Target, the regulatory protein Spx from Bacilli: MKAKLFTATSNTSCRKAIAWLDEYDIPYEEKNLSTTPITIEEIQEILSLTNEGTEEIISKKAYAIKKLKIDFDALSLPQLYKVIQDNPGVLRLPIIHDGRKLQVGYNDDEIRQFLPRWFRLDQFKQLISLSGNI

Starting design, a 69-residue minibinder: MTREEQRRRLERIYRFAFKRWLKRNYDPNKSPREIVDAFLSQEGKRLEDAESDPVFAPLIAAAERRVEQ

Modelled complex:
Amino acid sequence: MKAKLFTATSNTSCRKAIAWLDEYDIPYEEKNLSTTPITIEEIQEILSLTNEGTEEIISKKAYAIKKLKIDFDALSLPQLYKVIQDNPGVLRLPIIHDGRKLQVGYNDDEIRQFLPRWFRLDQFKQLISLSGNI
Amino acid sequence: MTREEQRRRLERIYRFAFKRWLKRNYDPNKSPREIVDAFLSQEGKRLEDAESDPVFAPLIAAAERRVEQ
């Protein structure tokens, strides 16, 4: 499955994620939220992949959050969707998923979950072979 | 995407939203049904419509089971 990548302009973590995906030849489709709005369906897909919901994807410390002075804990889901669509800077970015696996933000170890299973098995086999050549 | 997969996604999202809402709005003097009704009303849903909706029916049943135990 092709990964979906949500980014914003001038974001260092987004650049790191793109560089990693490109280095490992992971196919992805990018949506830059600085230029193209996120849809309700995309928000719902992301939320359904979280373990705790809204708080995993909202950057409560972001400048955009502080300017809005919104109590995110009090929002209904329709209100949350509108706030995110109108103010994508409230999201923790990048967001990467393939419909099953999700990463919010950039982490060098967690992003490796997007490597194909054959790649991880191949690395394991190579390491076992080296151990046996002593 | 199937209708059942879409239903499961929405059900999961509303379970998260309900859990989050409860942290601020739980009232021990209300029945589970009254509590869920208040949540659904904030979400723009009527309880009687939600009882037959496959997205919300499991949430209502789970809330009633948890309090009874």
């Amino acid at each position: 499955m092709k990964a979906k990548l949500f980014t914003a302009t001038s974001n260092t973590s987004c650049r790191k994620a793109i560089a990693w995906l490109d280095e490992y030849d992971i196919p992805y489709e990018e949506k830059n939220l600085s230029t193209t709005p996120i849809t309700i369906e995309e928000i719902q897909e992301i939320l359904s992949l979280t373990n705790e919901g809204t708080e995993e994807i909202i950057s409560k410390k972001a400048y955009a959050i502080k300017k809005l002075k919104i109590d995110f804990d009090a929002l209904s889901l329709p209100q949350l969707y509108k706030v995110i669509q109108d103010n994508p800077g409230v999201l923790r970015l990048p967001i990467i998923h393939d419909g099953r696996k999700l990463q919010v933000g950039y982490n060098d170890d967690e992003i490796r979950q997007f490597l194909p299973r054959w790649f991880r098995l191949d690395q394991f086999k190579q390491l076992i072979s080296l151990s046996g050549n002593i | 995407m199937t209708r059942e997969e879409q239903r499961r996604r929405l059900e999961r999202i509303y379970r998260f939203a309900f859990k989050r809402w409860l942290k601020r709005n739980y009232d021990p003097n209300k029945s589970p049904r009254e509590i869920v009704d208040a949540f659904l009303s904030q979400e723009g849903k009527r309880l009687e419509d939600a009882e037959s909706d496959p997205v919300f029916a499991p949430l209502i049943a789970a809330a009633e089971r948890r309090v009874e135990q």

The site spans two stretches of Spx, roughly E41 to E55 and D71 to Y81. Binder helix 1 lies across both, setting nonpolar side chains near target L47 and L77 and basic ones near target acids. Binder helix 2 meets the target around A74 to L77. All structures and outcomes here are model predictions, and experiments might show otherwise.

## Variant 1: position 42

Q42->H replaces a helix 2 glutamine that hydrogen-bonds to the backbone of target A74. The variant is predicted to bind more tightly and becomes the incumbent, the design to beat. H42 bonds to the backbone of target S76 instead and packs against that residue, while binder R20 gains packing on target D73. The ring probably helps by offering a polar group and a flat surface together.

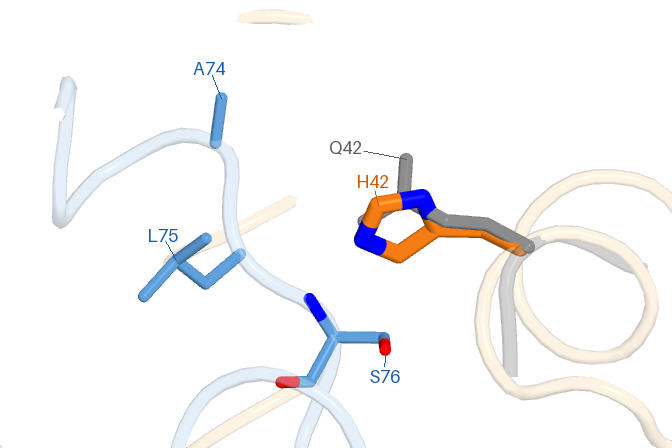
Q42->H beside target A74, L75 and S76, with the old side chain gray, the new one orange and target residues blue. In every panel, a dashed line is a polar contact in that particular model; a bond that most other predictions lack is treated as absent in the text.

## Variant 2: positions 16, 19, 20

In F16->S/K19->W/R20->V, F16 covers target N51 to G53, K19 grazes target E52, and R20 forms salt bridges with target E55 and D73. The set is computed to be strongly unfavorable. S16 only brushes the loop, W19 finds no lasting partner, and V20 touches target D73 without a charge to pair with it. Lost packing and lost salt bridges may both contribute.

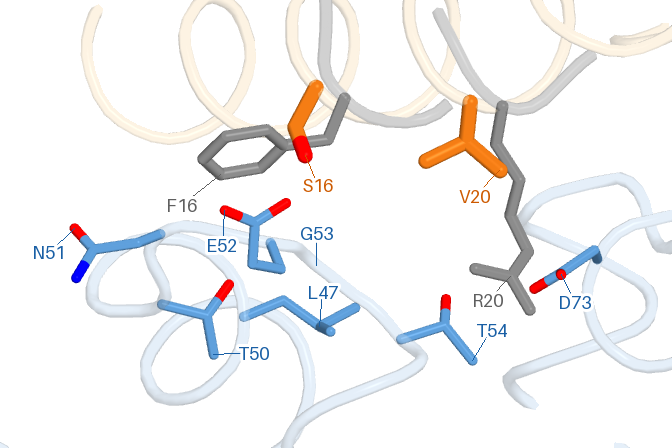
R20->V and F16->S near target N51 to T54 and D73.

## Variant 3: positions 12, 13, 64, 67

R12->G/I13->G/E64->L/V67->I changes two interface residues and two outside it. R12 hydrogen-bonds to the backbone of target S48 and T50, and I13 nestles among target Q44, L47, S48 and L77. Predicted binding is much weaker. The glycines hardly reach the target, and binder R20 loses its salt bridges. Adjacent glycines plausibly both empty the interface and loosen helix 1.

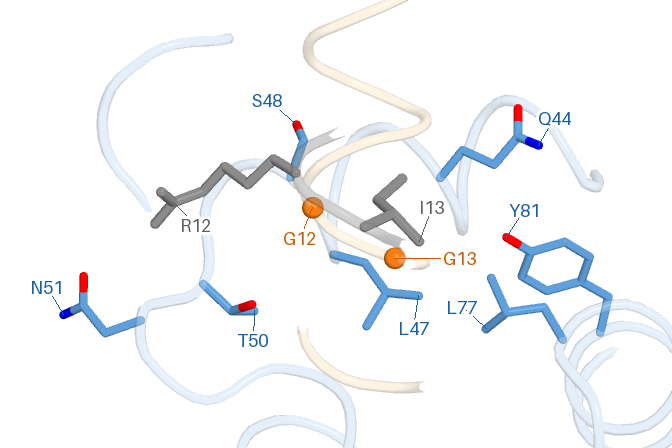
I13->G and R12->G near target Q44, L47, S48, T50 and L77.

## Variant 4: positions 12, 29, 30, 42

R12->G/N29->D/K30->A/H42->R alters two noncontacting loop residues, plus R12 and H42, which bond to the target backbone at S48, T50 and S76. By the model, binding is far less likely. No reliable pose emerges, so blaming those lost bonds is only a guess.

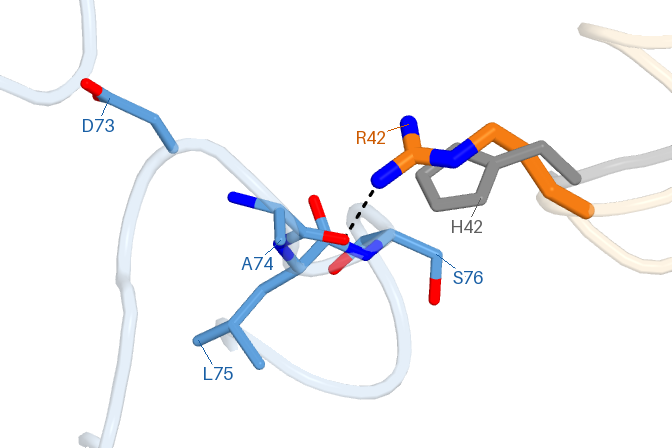
H42->R beside target D73 to S76.

## Variant 5: position 42

H42->A trims the ring that rests on target S76 and bonds to its backbone. This substitution is computed to be unfavorable. Alanine scarcely reaches S76 and has no side-chain hydrogen bond to offer, suggesting that histidine contributes through its own contacts.

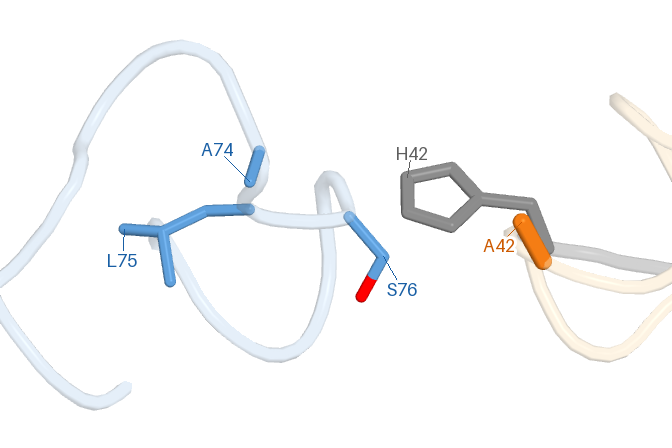
H42->A beside target A74, L75 and S76.

## Variant 6: positions 10, 14, 43

In L10->T/Y14->W/E43->F, L10 touches target Q44, Y14 leans on target L77, and E43 packs against target S76 and L77 while bonding to the L77 backbone. The variant is predicted to bind much more weakly, and the model cannot place it with confidence. Phenylalanine cannot supply that hydrogen bond, and the larger rings may crowd L77.

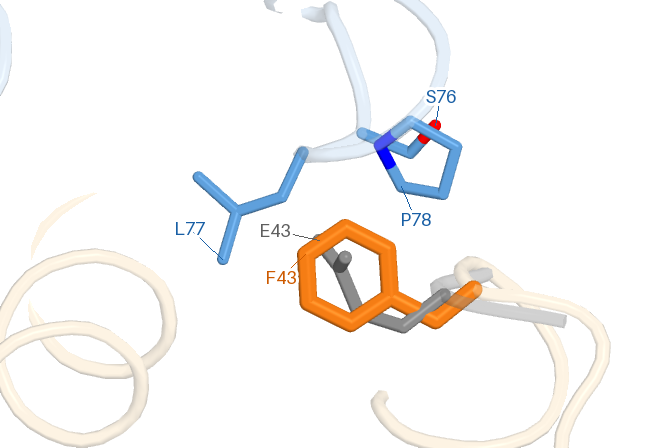
E43->F near target S76, L77 and P78, with the variant laid onto the incumbent's pose.

## Variant 7: position 16

F16->G removes the ring lying over target N51, E52 and G53. This alone makes binding far less likely, by the model. G16 has no stable contact, and binder R20 loses its hold on target E55 and D73. A side chain here appears to cover the loop and steady the next helical turn, though glycine's flexibility may add to the cost.

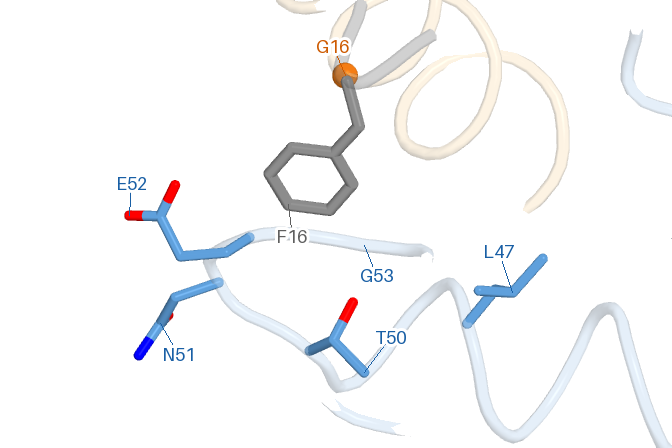
F16->G beside target L47 and T50 to G53.

## Variant 8: positions 14, 16, 42, 43

Y14->E/F16->I/H42->M/E43->R replaces residues touching the target's N51 to G53 loop (F16) and its S76 and L77 (the others). Predicted binding weakens, and the pose shifts. E14 still touches target L77, M42 moves to target A74, and R43 bonds to the backbone of target A74 and L75. However, I16 only skims the loop, and binder R9 loses its salt bridge with target E45. The new contacts apparently fail to replace the old.

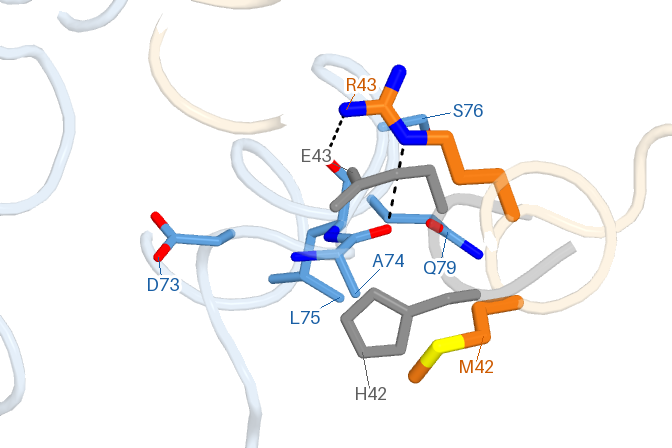
E43->R and H42->M near target D73 to S76, with the incumbent laid onto the new pose.

## Variant 9: positions 10, 12, 20, 24

L10->I/R12->S/R20->E/R24->E changes the contacts with target Q44 (L10), the target S48 and T50 backbone (R12), and target E55, D71 and D73 (R20 and R24). The combination is computed to be highly unfavorable, with no dependable pose. Glutamates facing an acidic patch would be expected to repel it, although the other substitutions may share the blame.

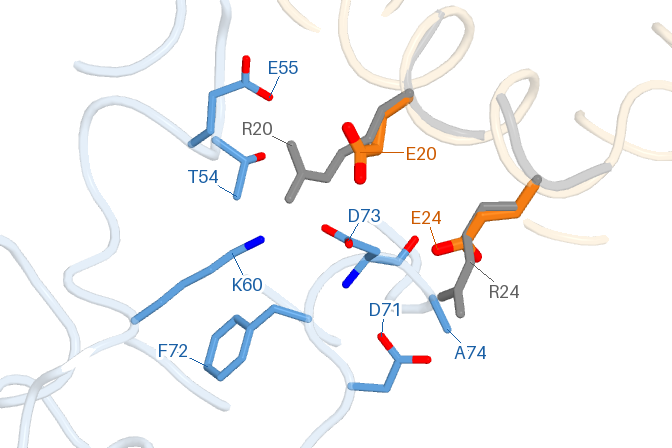
R20->E and R24->E near target E55, D71 and D73, overlaid on the incumbent's pose.

## Variant 10: positions 9, 20, 43

In R9->Y/R20->Q/E43->T, R9 pairs with target E45, R20 with target E55 and D73, and E43 bonds to the target L77 backbone. The model finds binding much less likely and settles on no clear arrangement. Neutral replacements cannot form salt bridges, and threonine may be too short to reach L77.

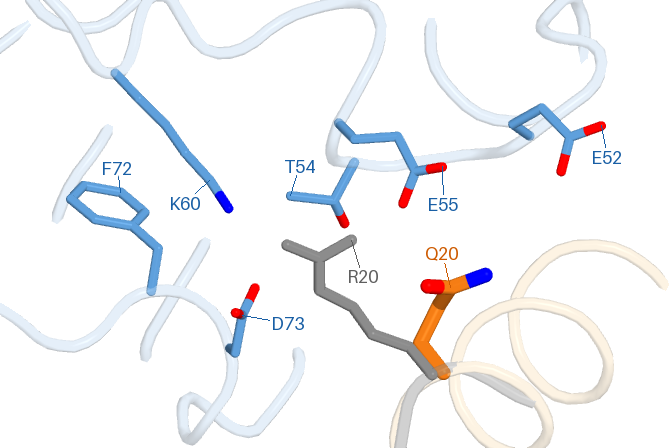
R20->Q near target T54, E55, K60 and D73, overlaid on the incumbent's pose.

## Variant 11: positions 10, 12, 13, 24

L10->I/R12->Q/I13->V/R24->G involves L10 on target Q44, R12 on the target S48 and T50 backbone, I13 between target L47 and L77, and R24 paired with target D71. This variant is predicted to bind more weakly. V13 keeps isoleucine's partners, but I10 and Q12 make only glancing contact and G24 makes none. The vanished hydrogen bonds and salt bridge are the likelier causes.

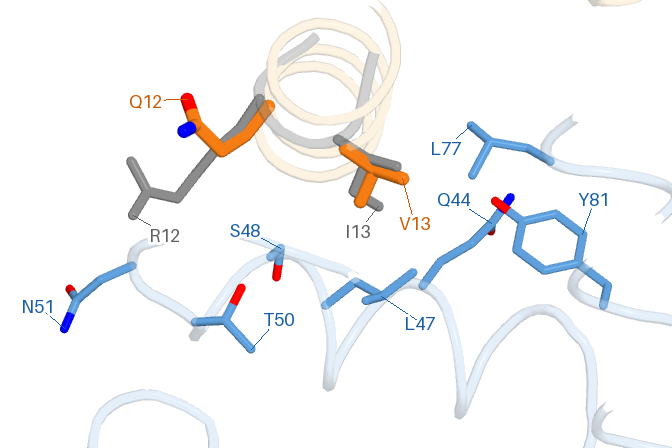
I13->V and R12->Q near target Q44, L47, S48, T50 and L77.

## Variant 12: positions 13, 53, 58, 68

Of the residues changed by I13->V/D53->H/P58->V/E68->A, only I13 contacts the target, at Q44, L47, S48 and L77. The set is computed to be favorable and becomes the incumbent. V13 keeps those partners, binder R9 takes over from L10 against target Q44, and the other new residues stay off the interface. Valine seems large enough, but the contacts do not explain the gain.

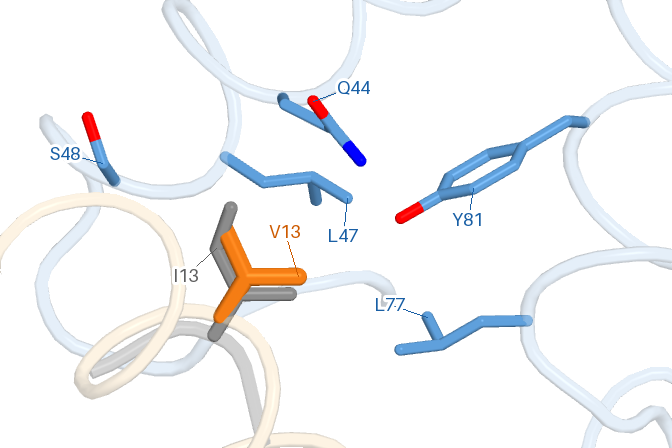
I13->V among target Q44, L47, S48, L77 and Y81.

## Variant 13: positions 6, 11, 14, 42

Q6->R/E11->R/Y14->F/H42->R changes two noncontacting residues, along with Y14 on target L77 and H42 on target S76. By the model, binding becomes less likely. F14 and R42 keep those contacts, and R42 adds backbone bonds to target A74 and L75, while binder R9 leaves target Q44. These changes offer no clear explanation, and extra hydrogen bonds evidently guarantee nothing.

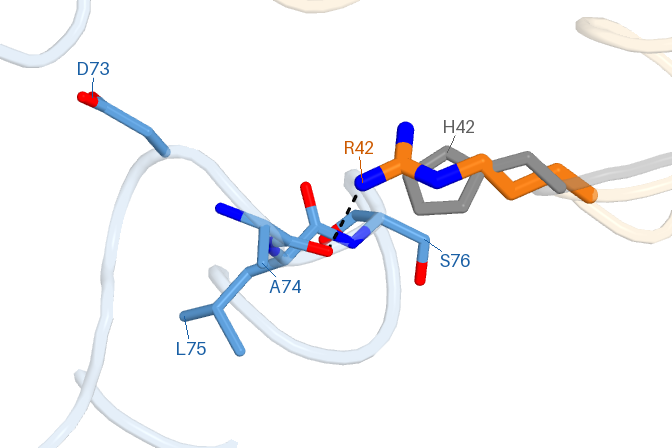
H42->R near target D73, A74, L75 and S76.

## Variant 14: positions 20, 42, 43

In R20->E/H42->Y/E43->R, R20 pairs with target D73, H42 rests on target S76, and E43 bonds to the target L77 backbone. Predicted binding falls sharply, and the pose is uncertain. An acid at binder position 20 again faces target D73, so repulsion is plausible, though the helix 2 substitutions cannot be excluded.

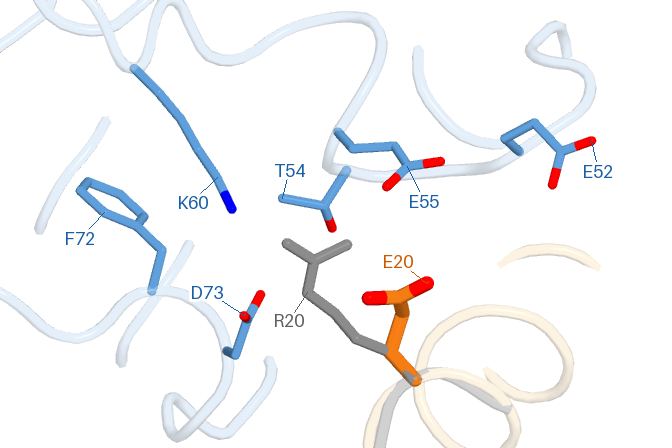
R20->E near target E52, E55, K60 and D73, overlaid on the incumbent's pose.

## Variant 15: positions 6, 58, 67

Q6->E/V58->P/V67->A changes residues with no sustained target contact. The result is computed to be about neutral, and the incumbent stays. The new residues also remain clear of the target, though binder R9 loses its salt bridge with target E45. That bridge may be dispensable, and restoring P58 suggests that V58 was not essential to the earlier gain.

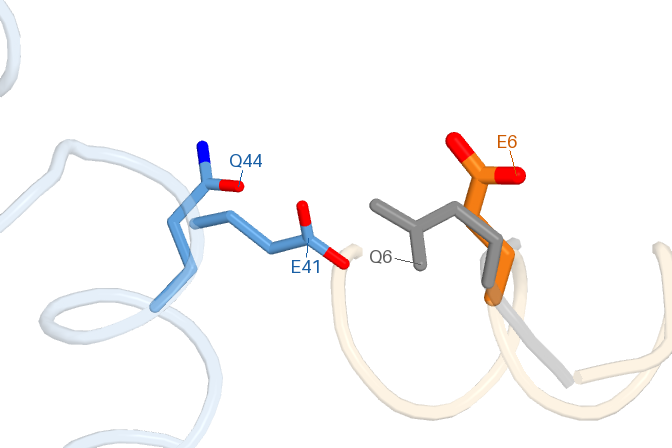
Q6->E near target E41 and Q44.

## Variant 16: positions 12, 16, 50

In R12->K/F16->L/A50->M, R12 bonds to the target S48 and T50 backbone, F16 covers target T50 to G53, and binder A50 lies off the interface. The variant is predicted to bind more tightly and is carried forward. K12 preserves the backbone bonds, L16 packs on target E52 and G53, and M50 makes no steady contact. Binder R20 also no longer sits near the like-charged target K60, which may help. No single substitution can be credited.

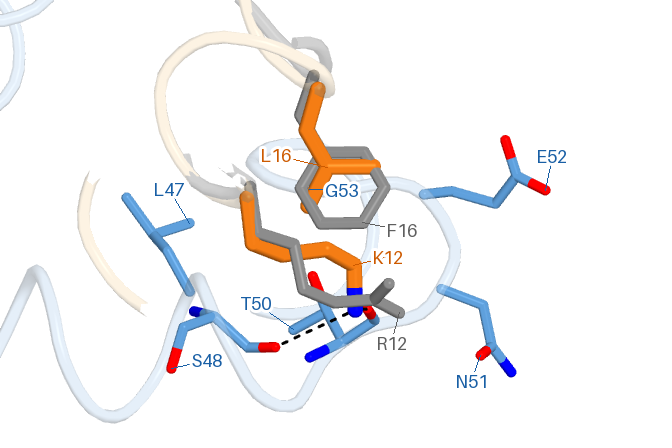
F16->L and R12->K beside target L47, S48 and T50 to G53.

## The resulting design

Variant 16 is the best overall, with a confidently modelled interface and much tighter predicted binding than the start. It carries R12->K/I13->V/F16->L/Q42->H/A50->M/D53->H/P58->V/E68->A.

Final sequence: MTREEQRRRLEKVYRLAFKRWLKRNYDPNKSPREIVDAFLSHEGKRLEDMESHPVFAVLIAAAERRVAQ

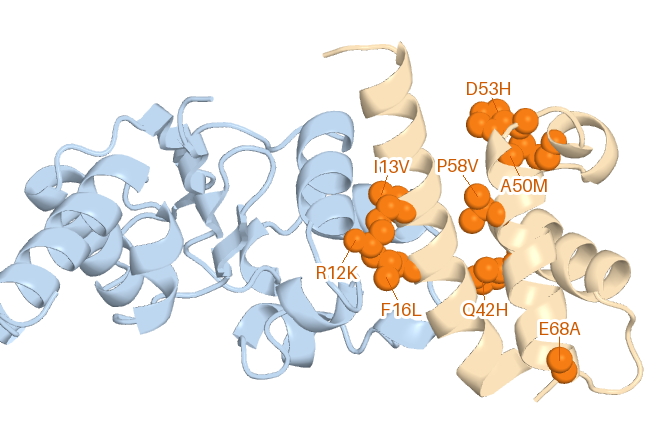
The final complex, with the target pale blue, the binder pale orange and side chains that differ from the start as orange spheres.

## What Spx wants from a binder

The predictions favor a helix 1 with a nonpolar center and basic flanks. Binder position 13 takes valine or isoleucine between target L47 and L77, with Y14 and A17 also against L77. Position 16 takes leucine or phenylalanine over target E52 and G53. Position 12 suits lysine or arginine, both long enough to reach the target S48 and T50 backbone. Arginines at 20 and 24 face target D73 and D71, while binder R9 and K19 pair with target E45 and E52, though less consistently. On helix 2, the model prefers histidine at 42 against target S76, and the best designs all retain E43 at the target L77 backbone.

The predictions argue against glycine or other small residues at binder positions 12 and 16, glycine at 13, acidic or neutral replacements at 20 and 24, and replacing H42 or E43. Only positions 16 and 42 are tested by single substitutions, so the other preferences are inferred from combinations.